The target is a LytR/AlgR family response regulator transcription factor from Paraclostridium.

Target sequence: MKIAICDDEKIYRDTVKSYIAKFSKSIDTSITIFEYDSGLKLLDDINDKDFDLIILDIVMDDIDGIETAKKIRFLDKEVCIVFLTNYSEYAIKGYGLNVYEYLLKESLNEEKLKKIILEVKKIKKLGL

Starting nanobody, numbered sequentially along the chain: QVQLVESGGGLVQAGDSLRLSCAASGRTFEIQIVAWFRQAPGKEREFVAAIFWITESTYYADSVRGRFTISKDNAKNTVNLRMNSLKSEDTAIYYCAAIVNLSGPNIYRPESYNYWGQGTQVTVSS

Predicted starting complex, target first:
Amino acid sequence: MKIAICDDEKIYRDTVKSYIAKFSKSIDTSITIFEYDSGLKLLDDINDKDFDLIILDIVMDDIDGIETAKKIRFLDKEVCIVFLTNYSEYAIKGYGLNVYEYLLKESLNEEKLKKIILEVKKIKKLGL
Amino acid sequence: QVQLVESGGGLVQAGDSLRLSCAASGRTFEIQIVAWFRQAPGKEREFVAAIFWITESTYYADSVRGRFTISKDNAKNTVNLRMNSLKSEDTAIYYCAAIVNLSGPNIYRPESYNYWGQGTQVTVSS
Repeated sequence: MKIAICDDEKIYRDTVKSYIAKFSKSIDTSITIFEYDSGLKLLDDINDKDFDLIILDIVMDDIDGIETAKKIRFLDKEVCIVFLTNYSEYAIKGYGLNVYEYLLKESLNEEKLKKIILEVKKIKKLGL
Repeated sequence: QVQLVESGGGLVQAGDSLRLSCAASGRTFEIQIVAWFRQAPGKEREFVAAIFWITESTYYADSVRGRFTISKDNAKNTVNLRMNSLKSEDTAIYYCAAIVNLSGPNIYRPESYNYWGQGTQVTVSS
């Protein structure tokens, strides 16, 4: 499973990696993590990496996560997108981006992330 | 349960270096973050440095950035704090602490930490 983490703040990327590292031994799937500190850098790789899951911050410099997700959807209709956000779900639901889920940065934890990754594995059914 | 034991404190002169160690034992596989905090007399406990247990990413308070280095010895389950260019303001009891249930990125607050060592005194004389 190829997972992109896109957030301009290192602490959030490290937090997500720490969760994945803690539970990755207990799940039956190889996980490869790709990190991006901007939406533009993520977009440069989108066609080459064929991501299964993108964990995407909304508030970023240059292009924000909403604009990044719009550009991703133009290129890939199938990739699972999960937002990390300080915004309420109501503000995000208005964009029509077919987002799998929203995670609040303050409530992000290992259990929530594990559930999402297991559901993405099930949805993608990665030719297992 | 995680147990943390600090060592390496002492009396040094301004400009000297000192190395603190934090030995972790028990259910160390649960650890996500190890940090050093310090408390000077009459002051609140303040964040010094942290290391992510598995990724080894490091974070520092502004007051110590460039002078202190946090690192992990993977073979010994030990976290070290190398303190260079010590100042009288660095005089404090230094505590090792661990998070086992990290929720969001709140690594700077003592309230986020589940386990604490007993502390080791560092005294920097002028």

The structures and binding outcomes here are all predictions, with no measurements behind them.

The first mutant, Tyr59→Phe in the binder's CDR2, ranks far lower than the starting design, which stays the parent sequence. Tyr59 rests against the target's Ile11 and hydrogen-bonds to that residue's backbone and to target Asp14. Phenylalanine lacks only the hydroxyl, yet the mutant cannot be placed reliably on the target, which suggests that the ring needs a polar group here.

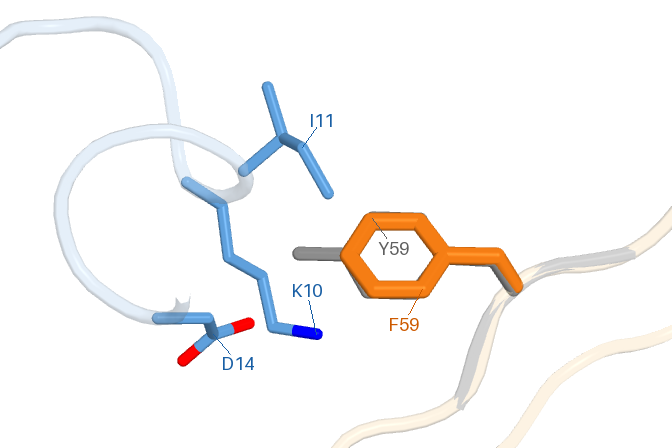
Tyr59→Phe laid onto the parent's pose, with the old side chain in gray, the new one in orange, and target Lys10, Ile11 and Asp14 in blue. Only one of the repeated predictions is pictured each time, with dashes for its possible hydrogen bonds; the discussion ignores those that don't recur across predictions.

Gln32→Asn, in CDR1, reduces predicted binding. Glutamine lies against target Lys22, whereas asparagine, a methylene shorter, only grazes Lys22 and Tyr19, so reach probably matters. Elsewhere, binder Tyr59 gains a hydrogen bond to the backbone of target Lys10, and binder Thr55 comes off target Lys17.

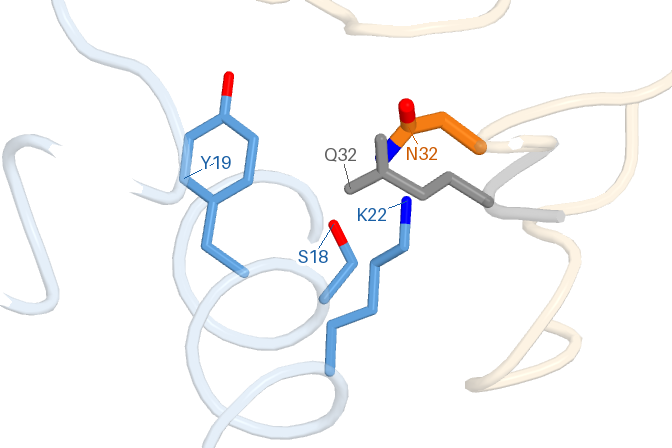
Gln32→Asn beside target Ser18, Tyr19 and Lys22.

Tyr59→Arg with Ser103→Pro is computed to be strongly unfavorable. The pair removes the aromatic ring from target Ile11 and Asp14 and constrains the CDR3 backbone where serine made only glancing contact. No dependable complex emerges, and the effects of the two mutations cannot be separated.

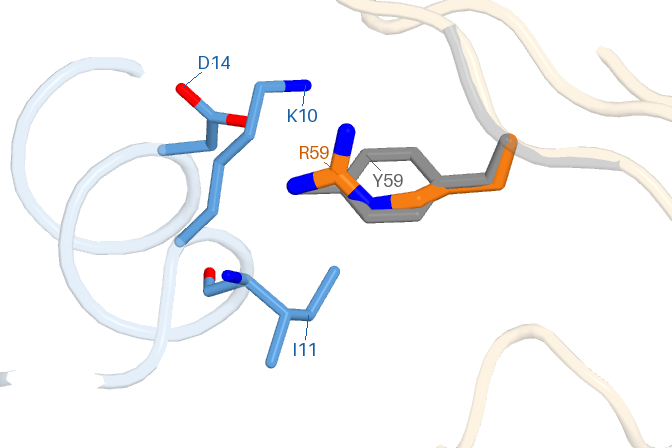
Tyr59→Arg laid onto the parent's pose, with target Lys10, Ile11 and Asp14.

With Tyr59→Asn, predicted binding is greatly reduced, and the binder's placement is uncertain. Asparagine can form hydrogen bonds, but it is probably too short to cover target Ile11 and reach Asp14 as tyrosine does.

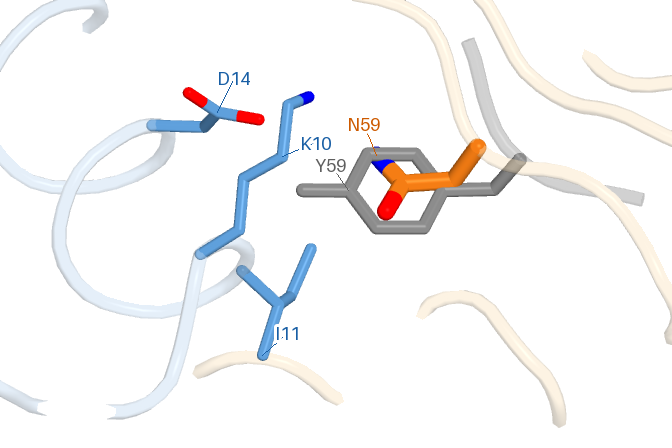
Tyr59→Asn near target Lys10, Ile11 and Asp14.

Pro105→Arg, in CDR3, ranks much lower. Proline sits against the target's Ile11 and Tyr12, and the arginine mutant finds no convincing pose. A long, charged side chain is plausibly a poor substitute for a compact ring on this largely nonpolar patch.

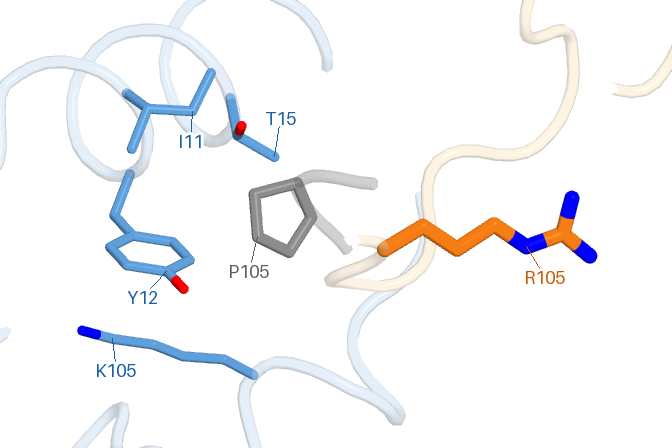
Pro105→Arg with target Ile11, Tyr12, Thr15 and Lys105.

Further along CDR3, Ile107→Arg is computed to be very unfavorable. The isoleucine makes a hydrophobic contact with target Ile11, and putting a charge there is likely costly, though the modelled complex is too uncertain to show what arginine does.

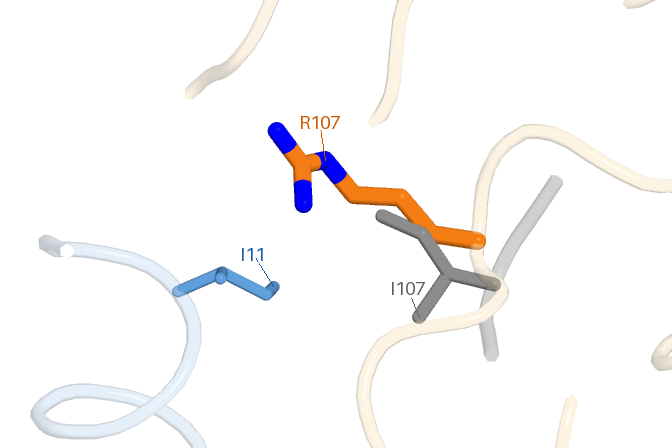
Ile107→Arg next to target Ile11.

Tyr59→Leu ranks far below the parent sequence and yields no trustworthy pose. Leucine could in principle cover target Ile11, but its side chain cannot replace the hydrogen bond to Asp14. Hydrophobic bulk alone seems insufficient.

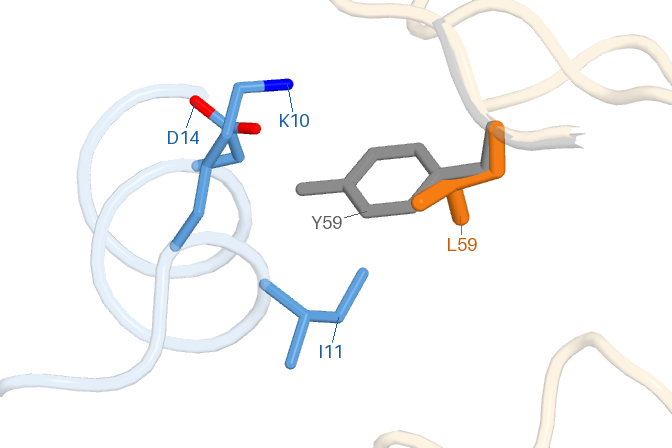
Tyr59→Leu overlaid on the parent's pose, beside target Lys10, Ile11 and Asp14.

Ile54→Ser with Ser103→Thr improves predicted binding, and this double mutant becomes the parent sequence. In CDR2, Ser54 gives up isoleucine's packing on target Ala21 and only brushes Ala21 and Ser18. In CDR3, where serine skimmed target Tyr19 and Glu106 through Leu108, Thr103 settles against Ser107. Binder Leu102 also gains packing on target Tyr19, and binder Tyr108 on target Ile11. Threonine's extra methyl may help seat the loop, but neither mutation is tested alone, so either could be responsible.

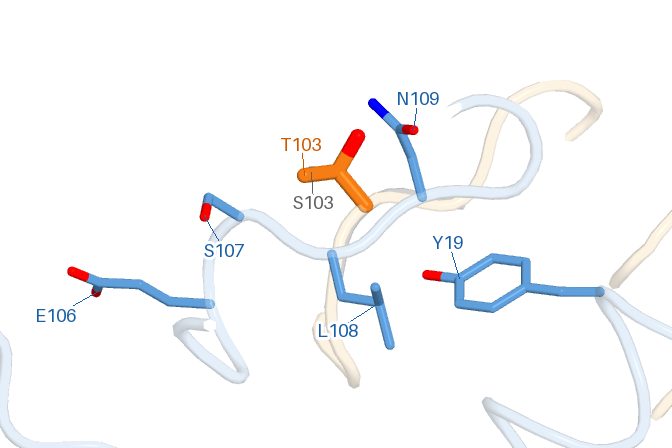
Ser103→Thr among target Tyr19, Glu106, Ser107, Leu108 and Asn109.

Leu102→Ser with Asn106→Asp ranks lower than this new parent. Leu102 had packed on target Tyr19 and hydrogen-bonded to it through its own backbone, while Asn106 lightly touched target Glu106. The mutant adopts a different pose, with Ser102 just reaching the target's Tyr100 and Ile123, and Asp106 its Gly96 and Asn98. Losing the leucine may unseat CDR3, although the added charge could also contribute.

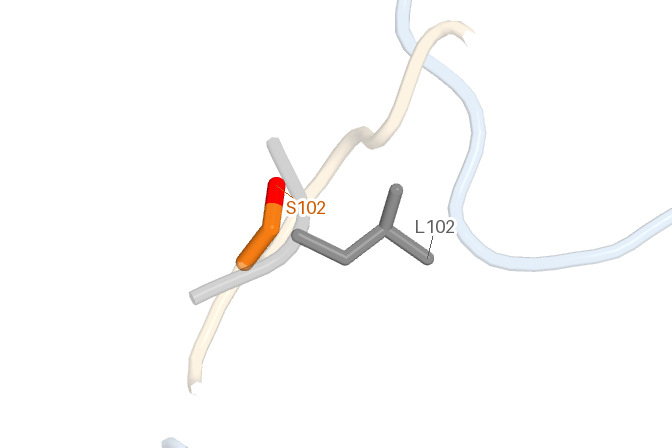
Leu102→Ser, with the parent binder laid onto the mutant's pose.

Predicted binding is sharply reduced by Gly104→Leu. The glycine backbone hydrogen-bonds to target Tyr19 and to the backbone of target Leu108, and leucine trades these bonds for packing on target Glu106. The binder's Val100, Leu102 and Thr103 also lose contacts with target Lys22, Tyr19 and Ser107, respectively. The loop apparently needs glycine's small size or flexibility to lie this close.

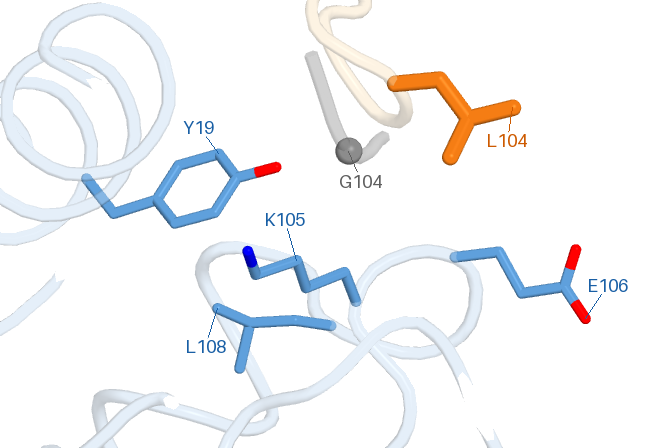
Gly104→Leu with target Tyr19, Lys105, Glu106 and Leu108.

Gln32→Tyr is computed to be favorable and joins Ser54 and Thr103 in the parent sequence. Where glutamine packed only on target Lys22, tyrosine spreads across Ser18, Tyr19 and Lys22 and hydrogen-bonds to Glu110. A broad ring with a polar tip probably suits this spot because it covers the helix and still reaches the carboxylate. The surroundings adjust too: backbone hydrogen bonds to target Lys22 pass from binder Glu30 and Val100 to Phe29 and Ile31, binder Phe52 picks up target Ile11, and binder Gly104 loses its bond to target Tyr19.

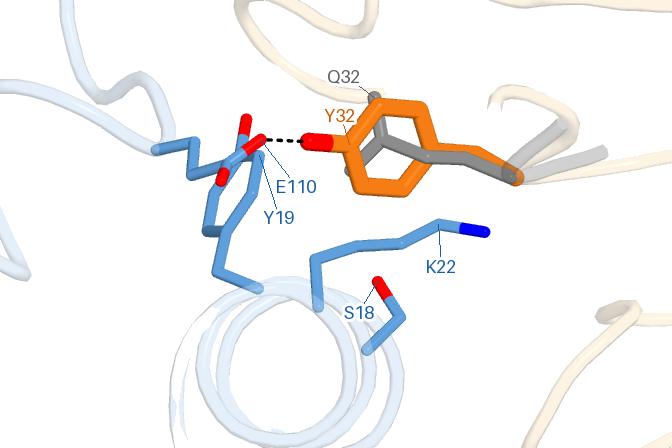
Gln32→Tyr with target Ser18, Tyr19, Lys22 and Glu110.

The Pro105→Ile mutant ranks lower. Both side chains lie against target Ile11, Tyr12 and Thr15, so the contacts do not explain the difference. Proline's restricted backbone may help hold CDR3 in shape.

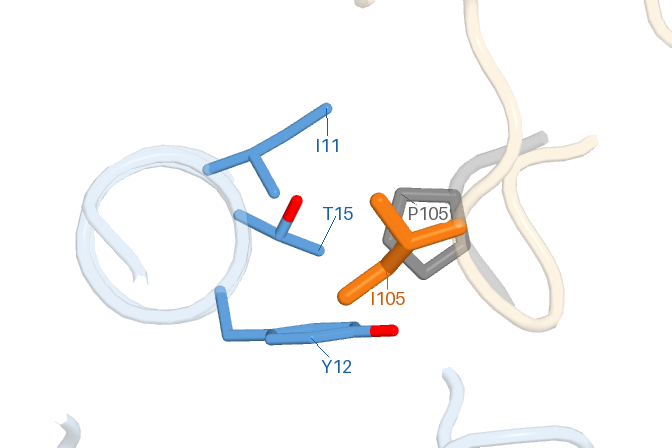
Pro105→Ile against target Ile11, Tyr12 and Thr15.

Combining Phe52→Tyr and Pro105→Ala greatly reduces predicted binding. Tyr52 keeps phenylalanine's packing on target Asp14, Thr15 and Ser18, exchanges packing on Ile11 for a hydrogen bond to its backbone, and also bonds to Thr15. Ala105 holds none of proline's contacts steadily. Binder Thr103 gains a bond to the backbone of target Leu108, but binder Ser57, Thr58 and Leu102 lose contacts with target Asp14, Lys10 and Thr15, respectively. The new hydrogen bonds seem not to repay the lost packing, though each mutation's share is unknown.

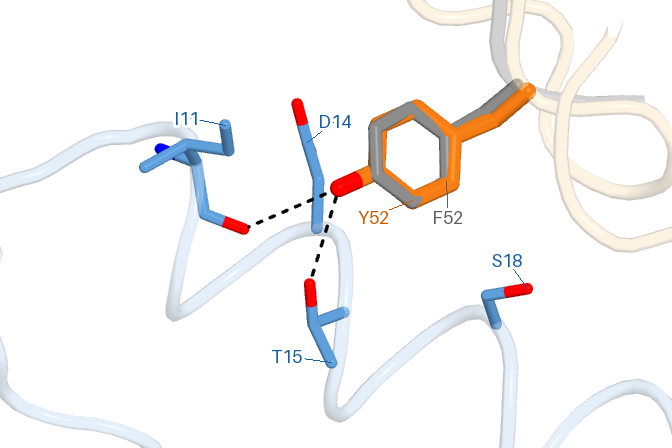
Phe52→Tyr with target Ile11, Asp14, Thr15 and Ser18.

Ile31→Val leaves predicted binding essentially unchanged, and the parent keeps isoleucine. Either residue bonds to target Lys22 through its backbone, which may be why trimming the side chain matters little. Binder Thr58 loses its backbone bond to target Lys10 without evident cost.

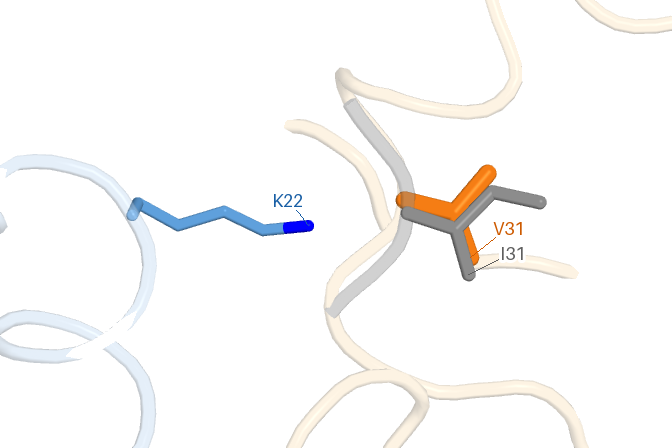
Ile31→Val beside target Lys22.

Ser57→Asp together with Asn101→Asp is computed to be highly unfavorable, and no reliable pose results. Ser57 touches and hydrogen-bonds to target Asp14, whereas Asn101 has no persistent target contact. Repulsion between Asp57 and the target's carboxylate is a reasonable guess, but Asp101 could also disturb CDR3.

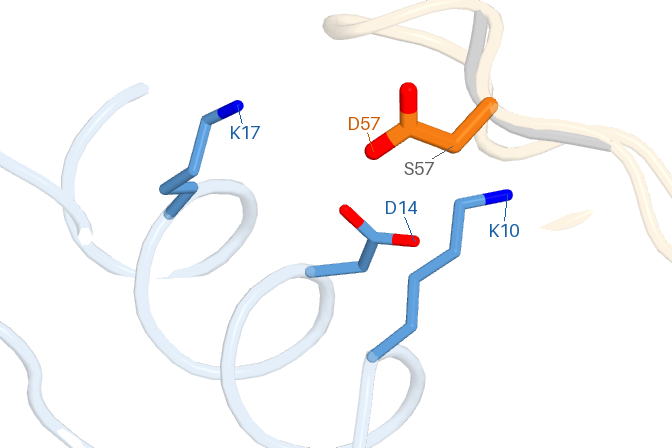
Ser57→Asp laid onto the parent's pose, with target Lys10, Asp14 and Lys17.

Tyr59→His ranks about level with the parent sequence and is not carried forward. Histidine retains the packing on target Lys10 and Ile11 and the hydrogen bond to Asp14, while dropping tyrosine's bonds to the target backbone and its packing on Asp14. Set beside the other substitutions here, this suggests that a ring able to donate a hydrogen bond to Asp14 is what counts, although those were made in an earlier parent.

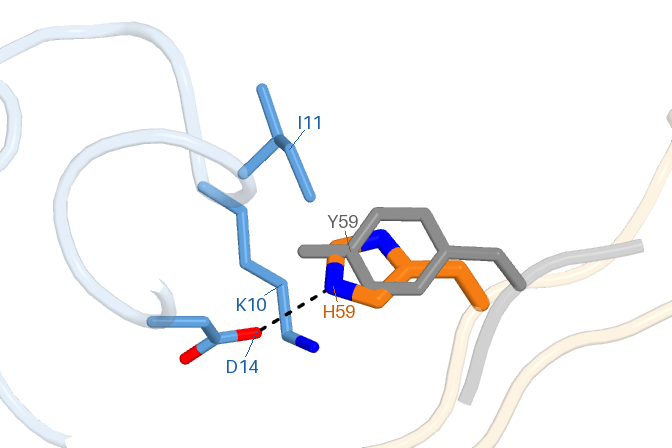
Tyr59→His with target Lys10, Ile11 and Asp14.

Ser57→Asp paired with Pro105→Ile ranks far lower. The serine that bonds to target Asp14 and the proline on target Ile11, Tyr12 and Thr15 are both gone, and the binder cannot be placed with confidence. Pro105→Ile alone cost less and kept its contacts, so Asp57 probably adds to the damage, consistent with charge repulsion.

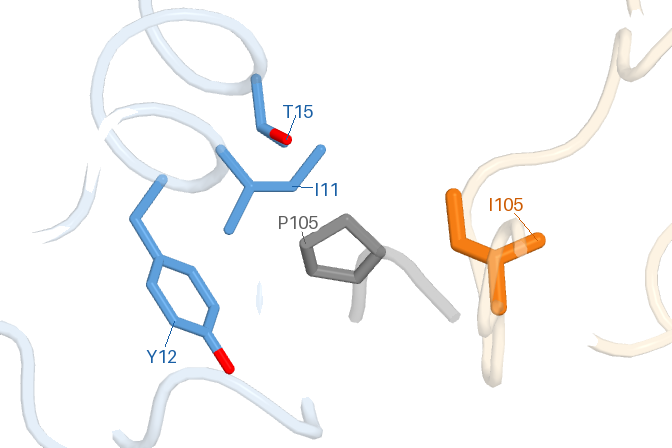
Pro105→Ile overlaid on the parent's pose, with target Ile11, Tyr12 and Thr15.

The best design overall carries Gln32→Tyr, Ile54→Ser and Ser103→Thr. It ranks far higher than the starting nanobody, and its interface is predicted with moderate confidence.

Final sequence: QVQLVESGGGLVQAGDSLRLSCAASGRTFEIYIVAWFRQAPGKEREFVAAIFWSTESTYYADSVRGRFTISKDNAKNTVNLRMNSLKSEDTAIYYCAAIVNLTGPNIYRPESYNYWGQGTQVTVSS

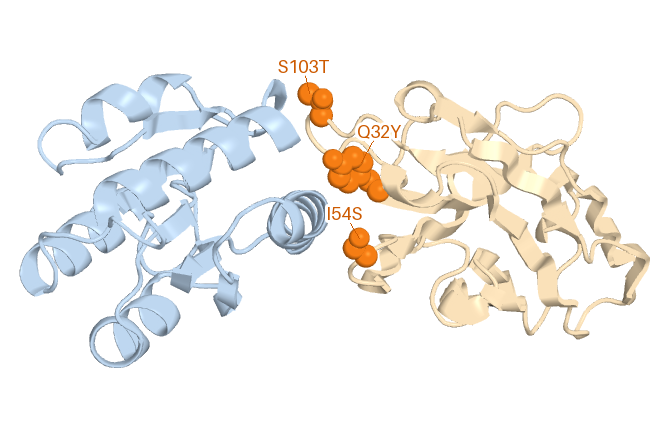
The whole final complex, with the target in pale blue, the binder in pale orange, and the side chains of binder Tyr32, Ser54 and Thr103 as orange spheres.

The predictions favor a binder that lays all three CDRs along the target helix running from Lys10 to Lys22. In CDR1, they prefer a large ring with a polar tip at position 32, where tyrosine covers target Ser18, Tyr19 and Lys22 and reaches Glu110. Binder position 31 works through its backbone and accepts isoleucine or valine. In CDR2, position 59 calls for a hydrogen-bonding ring, tyrosine or histidine, facing target Asp14, with the small, neutral Ser57 alongside and Phe52 lying on the helix. In CDR3, the favored arrangement has Leu102 on target Thr15 and Tyr19, Gly104 against the backbone of target Leu108, and the nonpolar Pro105 and Ile107 around target Ile11. The binder's Ser54 and Thr103 are supported only as a pair.

The same predictions argue against arginine in the binder's contacts around target Ile11, and against an acidic side chain opposite target Asp14. On the binder they also disfavor shortening residue 32, adding bulk at 104, replacing the proline at 105, or giving position 59 a side chain that lacks either the ring or its hydrogen-bond donor.